Designing a nanobody against CheY

A binder at this site has to satisfy acidic side chains, nonpolar patches and exposed backbone all at once, making up for the water it displaces from each polar group. The target is the chemotaxis protein CheY from Cupriavidus, and the site spans helix, strand and loop.

Target sequence: MVAVIDDDPTIVESISDLLASVGHATLCFATATALLECPYLDAIACLISDIRMPVINGWQLAAILQQRRPGLQVVLMTAHDPAECGTHALPPDSVRILRKPFEAQQLLSAVEHAIGSRR

Starting nanobody: QVQLVESGGGLVQVGGSLRLSCVVSGSFFRHSLMGWYRQAPGKRREMVADIFNNGLTYYAGSVKGRFTISRDNAKKTSYLQMNNVKPEDTGVYYCRLQYGDSYWGQGTQVTVSS

Modelled complex:
């Protein structure tokens, strides 16, 4: 099961369609809070999240999830701007970065690698 | 924007069957998690069944084997087939769509009589 968070509904729809085409169940959220309150949080193997989000950004969400779901893998999407990312942290092993724009195969490879690395 | 309309509730005898429908207007149906919840008098609203965009289903233990959730993306409709109903199945049944936010229907009453 893969969770998707982005405030752009076009991006969320495209990712959801792509993941469903290869057999992944998807849960789509508008906010990090909605994900954290989700009753299926324990069944989520991979989160795909935009880095730039209001209130709780993708880095902050990844940190929260390391405490609450240490086996959950995170793919963060970025527009490549270092100012967007804060620039000084190396991502933990459970976090991967995917630069926008990306092709469908890049997303699928990131998700499949993340799922293969968990546990 | 997104509206959910339940139908198919009513009176049903113990051991009988009933089919609930939830028609969704608006976008996002095929990407959504669809669900059915129920609330008995004096109790909290509880999950009955969920169906994911890829067809994966989950059921409350109390209804597993008796109820079946399904969806028709072309009709933007979620169904709950209730078989072998019991008195404890009495309550208001709510349709839920989850996509970003959650959206709820107004509910349909199901009453199981002996």
């Amino acid at each position: 099961m893969v969770a998707v968070i982005d405030d752009d509904p076009t991006i969320v729809e495209s990712i959801s369609d792509l993941l469903a085409s290869v057999g992944h169940a998807t849960l789509c959220f508008a906010t990090a809070t909605a994900l954290l309150e989700c009753p299926y949080l324990d069944a989520i193997a991979c989160l795909i999240s935009d880095i730039r989000m209001p209130v709780i950004n993708g880095w902050q969400l990844a940190a929260i999830l390391q405490q609450r779901r240490p086996g959950l893998q995170v793919v963060l999407m970025t527009a490549h701007d270092p100012a967007e990312c804060g620039t000084h942290a190396l991502p933990p092993d459970s976090v991967r970065i995917l630069r926008k724009p990306f092709e469908a195969q890049q997303l699928l490879s990131a998700v499949e690698h993340a799922i293969g690395s968990r546990r | 924007q997104v509206q959910l309309v339940e139908s198919g509730g009513g009176l049903v005898q113990v051991g009988g069957s009933l089919r609930l429908s939830c028609v969704v207007s608006g976008s996002f149906f095929r990407h959504s998690l669809m669900g059915w919840y129920r609330q008995a008098p004096g109790k909290r609203r509880e999950m009955v069944a969920d169906i994911f965009n890829n067809g994966l289903t989950y059921y409350a233990g109390s209804v597993k084997g008796r109820f079946t959730i399904s969806r028709d993306n072309a009709k933007k409709t979620s169904y709950l087939q209730m078989n072998n109903v019991k008195p404890e199945d009495t309550g208001v049944y709510y349709c839920r769509l989850q996509y970003g936010d959650s959206y709820w229907g107004q509910g349909t009453q199901v009453t199981v009589s002996s």

Residues are numbered sequentially along each chain, not by an antibody scheme. Of the nanobody's binding loops, CDR1 starts against the target helix bearing E13, S16 and D17, CDR2 against target M1, G23 to L27 and Y40, and CDR3 against target V12 and the strand residue C28.

All structures and changes in binding described here are predicted, not measured. Each mutant is made from and compared with the reference, the best design so far, which is initially the starting nanobody.

Problem. How should the N53I/Y99I mutant rank against the reference in predicted binding?

Solution. Far below it. In the reference, binder N53 in CDR2 hydrogen-bonds to target S16 and T26, while binder Y99 in CDR3 rests against target V12 and C28. Isoleucine's side chain cannot form hydrogen bonds, but the mutant cannot be placed reliably, and neither swap can be blamed alone.

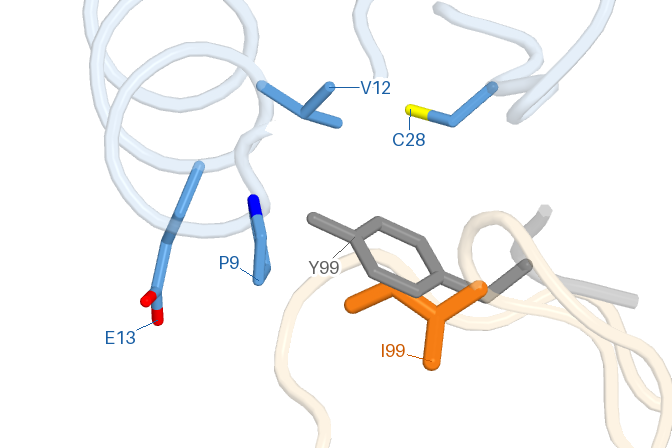
Y99I beside target P9, V12, E13 and C28, with the old side chain gray, the new one orange and target residues blue. Each close-up shows one of several predicted models, with close polar atoms joined by dashes; only those that persist from model to model count as bonds in the text.

Problem. Is the CDR2 mutant F52L expected to gain or lose affinity?

Solution. It loses predicted affinity. Binder F52 lies against target M1, A25, L27 and Y40, a largely nonpolar patch. Leucine is also hydrophobic but may cover it less well than a broad ring, though the mutant's placement is too uncertain to confirm this.

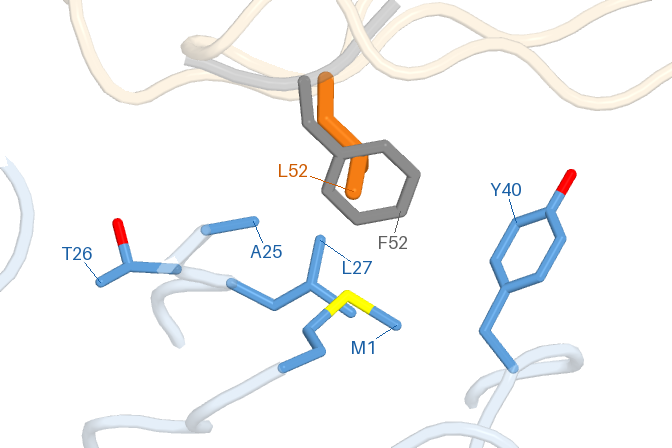
F52L with target M1, A25, T26, L27 and Y40.

Problem. Up, down or flat: how does N54G in CDR2 move computed binding?

Solution. Down, sharply. Binder N54 hydrogen-bonds to the backbone of target G23 and touches H24 and A25. No dependable complex emerges with glycine, which removes the side chain and may also loosen the loop.

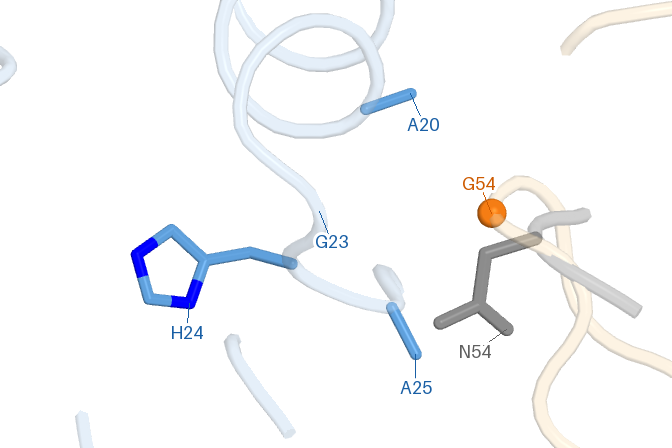
N54G with target A20, G23, H24 and A25.

Problem. State whether D50F/N54V in CDR2 is predicted to be favourable or unfavourable for binding.

Solution. Strongly unfavourable. Binder D50 touches and hydrogen-bonds to target Y40, and binder N54 bonds to the target backbone. Making both nonpolar plausibly forfeits those bonds, but the new contacts are uncertain and the two effects cannot be separated.

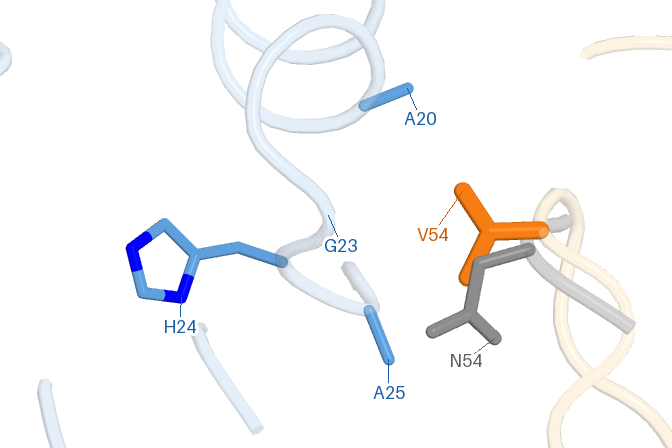
N54V with target A20, G23, H24 and A25.

Problem. Where does the CDR1 mutant R30H rank in modelled binding?

Solution. Below the reference. Binder R30 forms a salt bridge with target D17. Histidine is shorter and mostly uncharged at neutral pH, so it probably cannot replace that pairing, although its position is unresolved.

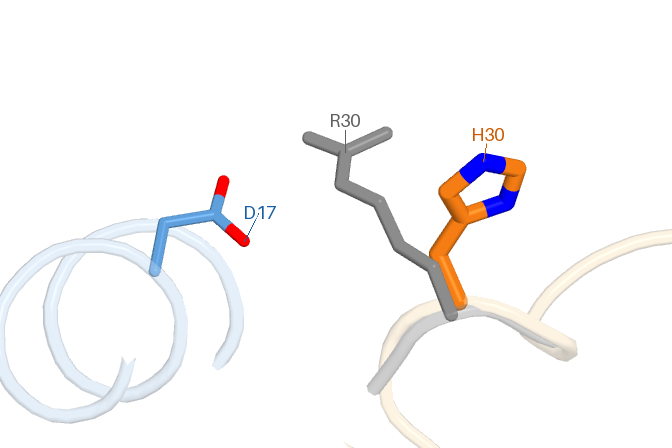
R30H with target D17.

Problem. Does F28V in CDR1 gain or lose predicted affinity?

Solution. Neither; it is about unchanged, and the reference stays. Binder F28 only grazes target E13, and valine makes no lasting contact, so the ring seems to contribute little.

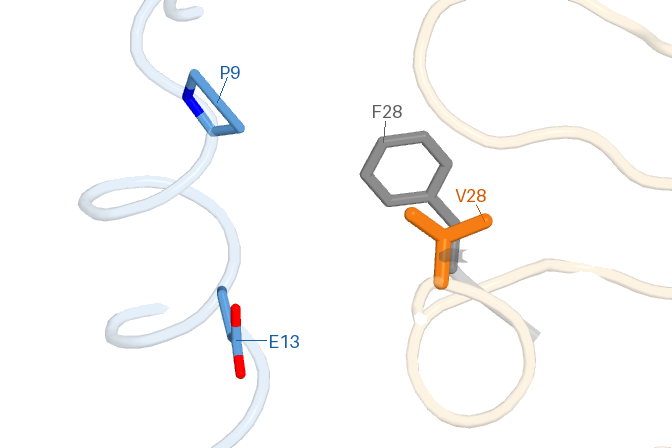
F28V with target P9 and E13.

Problem. Does F28T send predicted binding up, down or leave it flat?

Solution. Up, by a large margin. Threonine still only brushes target E13, but binder H31 now lies against target D17 as well as hydrogen-bonding to it. Since similarly sized valine makes no difference, the hydroxyl may help by suiting an exposed position or settling CDR1; the direct contacts do not explain so large a gain. F28T is carried forward in the new reference.

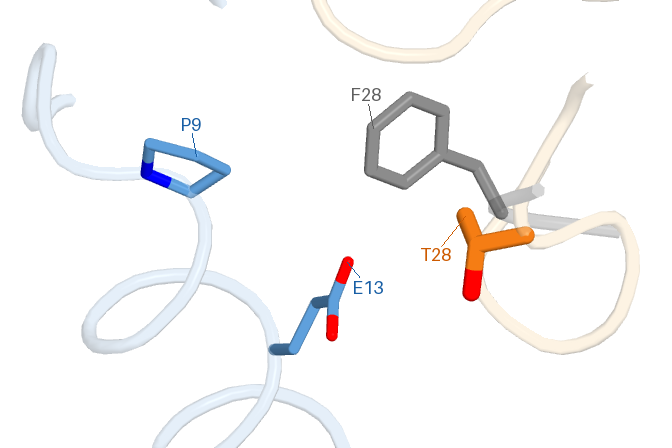
F28T with target P9 and E13.

Problem. Is H31Y/N53D favourable or unfavourable for computed binding?

Solution. Very unfavourable. Binder H31 sits against target E13, S16 and D17, and binder N53 bonds to target S16 and T26. Tyrosine may be too bulky for the helix face, and aspartate trades a hydrogen-bond donor for a negative charge. With no trustworthy placement of the mutant, either or both could be responsible.

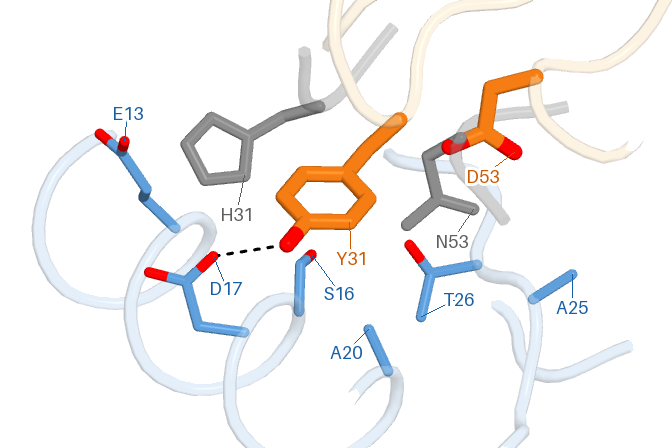
H31Y/N53D with target E13, S16, D17, A20, A25 and T26.

Problem. Rank the CDR1 mutant H31F against the reference in predicted binding.

Solution. Far below. Phenylalanine keeps contact with target E13 but loses S16 and D17, including the hydrogen bond to D17. Binder N53 also loses its bond to target S16. This polar helix face apparently needs histidine's ring nitrogens, beyond mere aromatic surface.

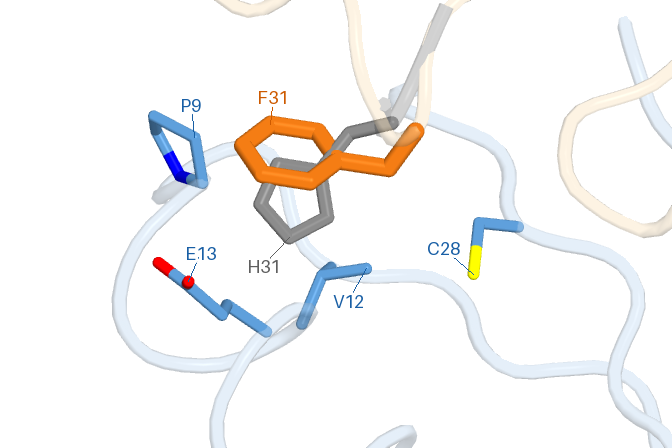
H31F, with the old binder laid onto the new pose, beside target P9, V12, E13 and C28.

Problem. Should N54S be expected to gain or lose affinity?

Solution. It is predicted to lose a great deal. In the current reference, binder N54 simply rests on target A25, and serine does the same. The contacts do not explain the loss, though glycine and serine together suggest that this position tolerates shortening poorly.

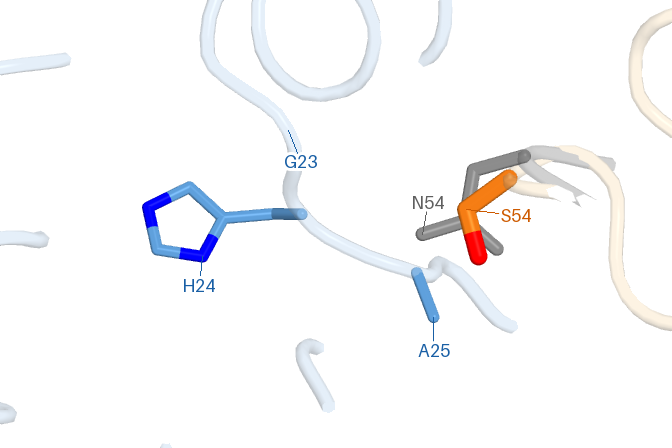
N54S with target G23, H24 and A25.

Problem. Answer up, down or flat: what does G100F in CDR3 do to modelled binding?

Solution. Down. Binder G100 makes a backbone-to-backbone hydrogen bond with target C28. Phenylalanine keeps it and adds contact with target P9, V12, C28, F29 and A30. Touching more surface is evidently not enough; the rigid ring may carry a cost in fit that the contacts do not reveal.

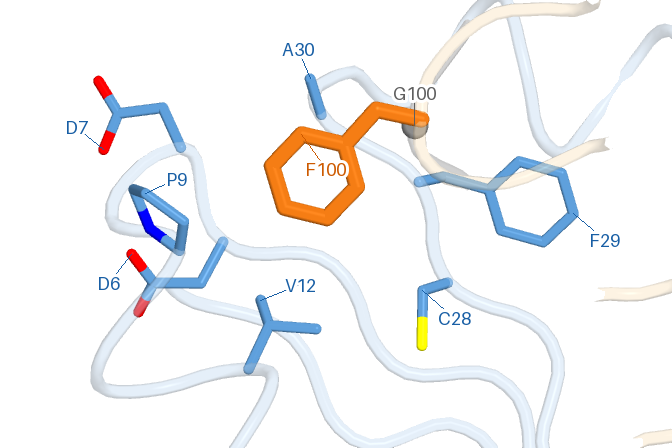
G100F with target D6, D7, P9, V12, C28, F29 and A30.

Problem. State whether G100M looks favourable or unfavourable for predicted binding.

Solution. Favourable. Methionine keeps the backbone bond to target C28, adds one to A30, and lies against D7, P9, V12 and A30. Its flexible chain may fit where phenylalanine's ring is awkward, letting the backbones pair further.

Elsewhere, binder R30 gains a salt bridge to target E13, while binder H31 loses contact with that residue. Binder F52 leaves target A25, and binder N53 loses its bond to target S16. G100M joins F28T in the reference.

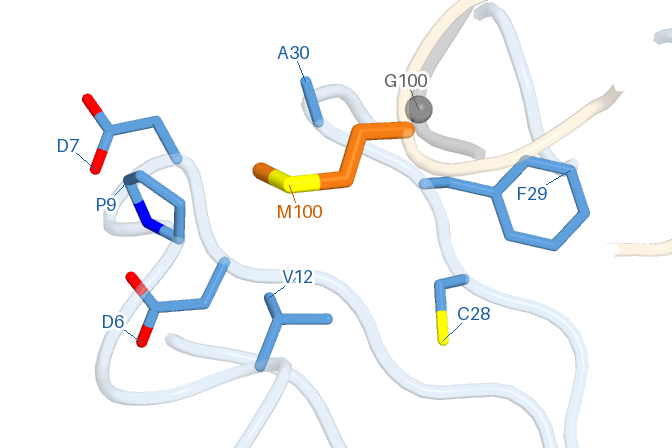
G100M with target D6, D7, P9, V12, C28, F29 and A30.

Problem. How should D50N in CDR2 rank in computed binding?

Solution. Below the reference. Aspartate and asparagine both touch and hydrogen-bond to target Y40, so the contacts leave the difference unexplained. A charged carboxylate may be the better partner for the tyrosine hydroxyl.

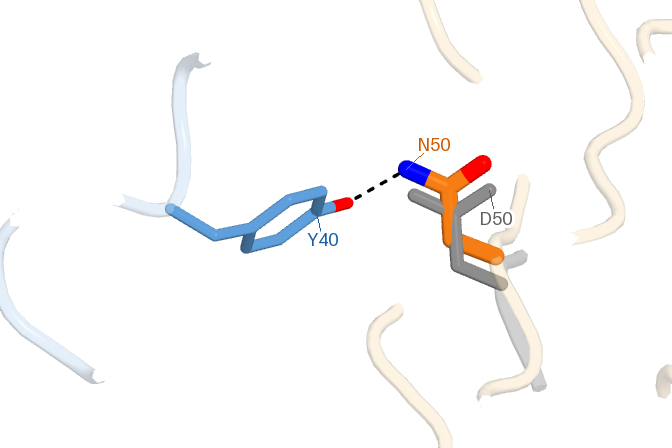
D50N with target Y40.

Problem. Does the CDR2 mutant F52A/N54H gain or lose predicted affinity?

Solution. It loses. Binder F52 covers target M1, L27 and Y40, whereas alanine scarcely reaches M1. Histidine at binder position 54 extends contact from target A25 to A20 and H24, and bonds to the H24 backbone. Losing the phenyl ring may outweigh these additions, in keeping with F52L, but neither swap is tested alone.

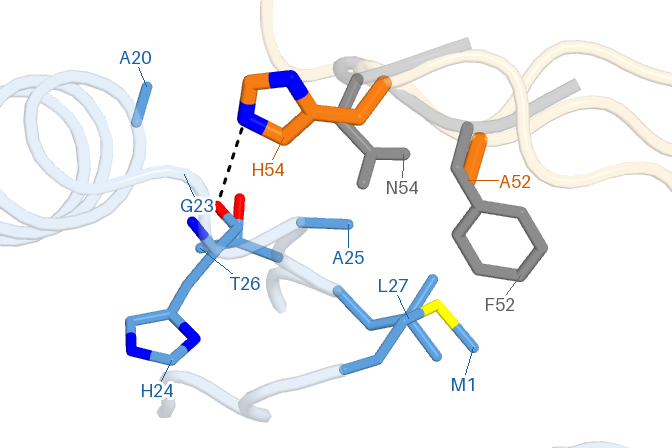
F52A/N54H with target M1, A20, G23, H24, A25, T26 and L27.

Problem. Up, down or flat: how does L56Q/Y58V in CDR2 affect predicted binding?

Solution. Up. Neither leucine nor glutamine at binder position 56 stays in touch with the target, and valine at binder position 58 leans on target Y40 as tyrosine does. Glutamine may suit solvent better, or valine may fit more easily, but the contacts give no clear reason and neither swap can claim the credit. Both enter the reference.

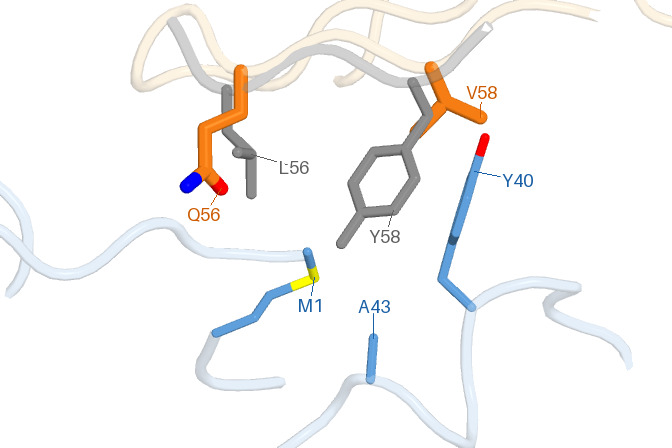
L56Q/Y58V with target M1, Y40 and A43.

Problem. Is Y99I alone favourable or unfavourable for modelled binding?

Solution. Unfavourable, so the reference stays. Binder Y99 in CDR3 spans target V12 on the helix and C28 on the strand. Isoleucine retains only C28, which suggests that the longer aromatic side chain is needed to reach both.

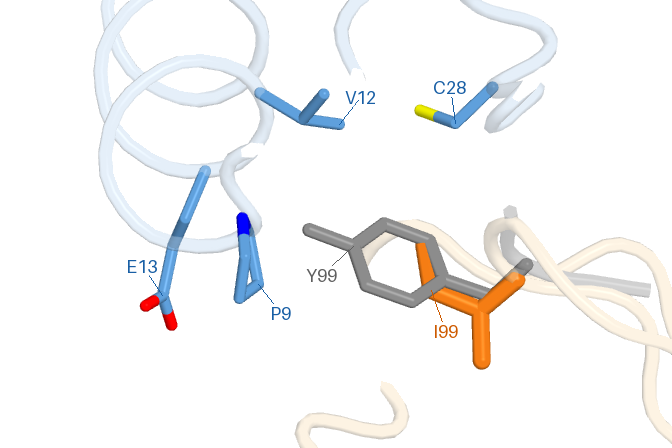
Y99I with target P9, V12, E13 and C28.

The best design is F28T/L56Q/Y58V/G100M. It ranks far above the starting nanobody in predicted binding, and its interface is modelled with confidence.

Final sequence: QVQLVESGGGLVQVGGSLRLSCVVSGSTFRHSLMGWYRQAPGKRREMVADIFNNGQTVYAGSVKGRFTISRDNAKKTSYLQMNNVKPEDTGVYYCRLQYMDSYWGQGTQVTVSS

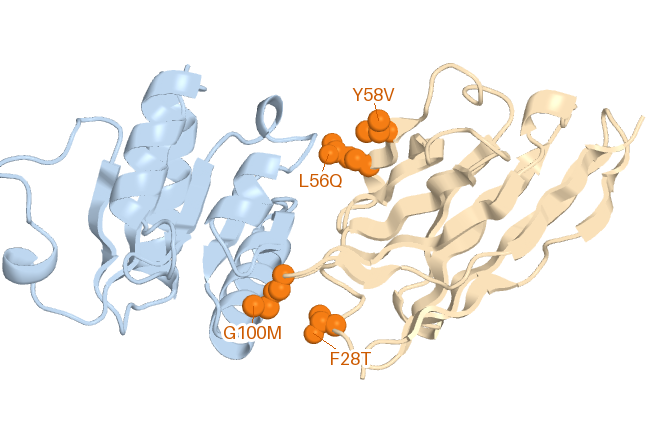
The whole final complex, with the target pale blue, the binder pale orange and side chains that differ from the start as orange spheres.

Against the target's acidic helix, the predictions favour charged and hydrogen-bonding side chains: binder R30 for target E13 and D17, and binder H31 for target S16 and D17. At nearby binder position 28, threonine is preferred to phenylalanine or valine. Along the strand, they favour binder N53 bonding to target T26, binder Q98 (never varied) bonding to the target C28 backbone, and aromatic binder Y99 reaching target V12. Flexible methionine suits binder position 100, whose backbone pairs with target C28 and A30.

Around target M1, L27 and Y40, the predictions favour an aromatic ring at binder position 52 and a carboxylate at 50, with N54 retained and Q56 and V58 taken as a pair. On the binder, they argue against removing the charge at 30 or 50, replacing H31 with a nonpolar ring, shrinking 52, 54 or 99, and placing phenylalanine at 100.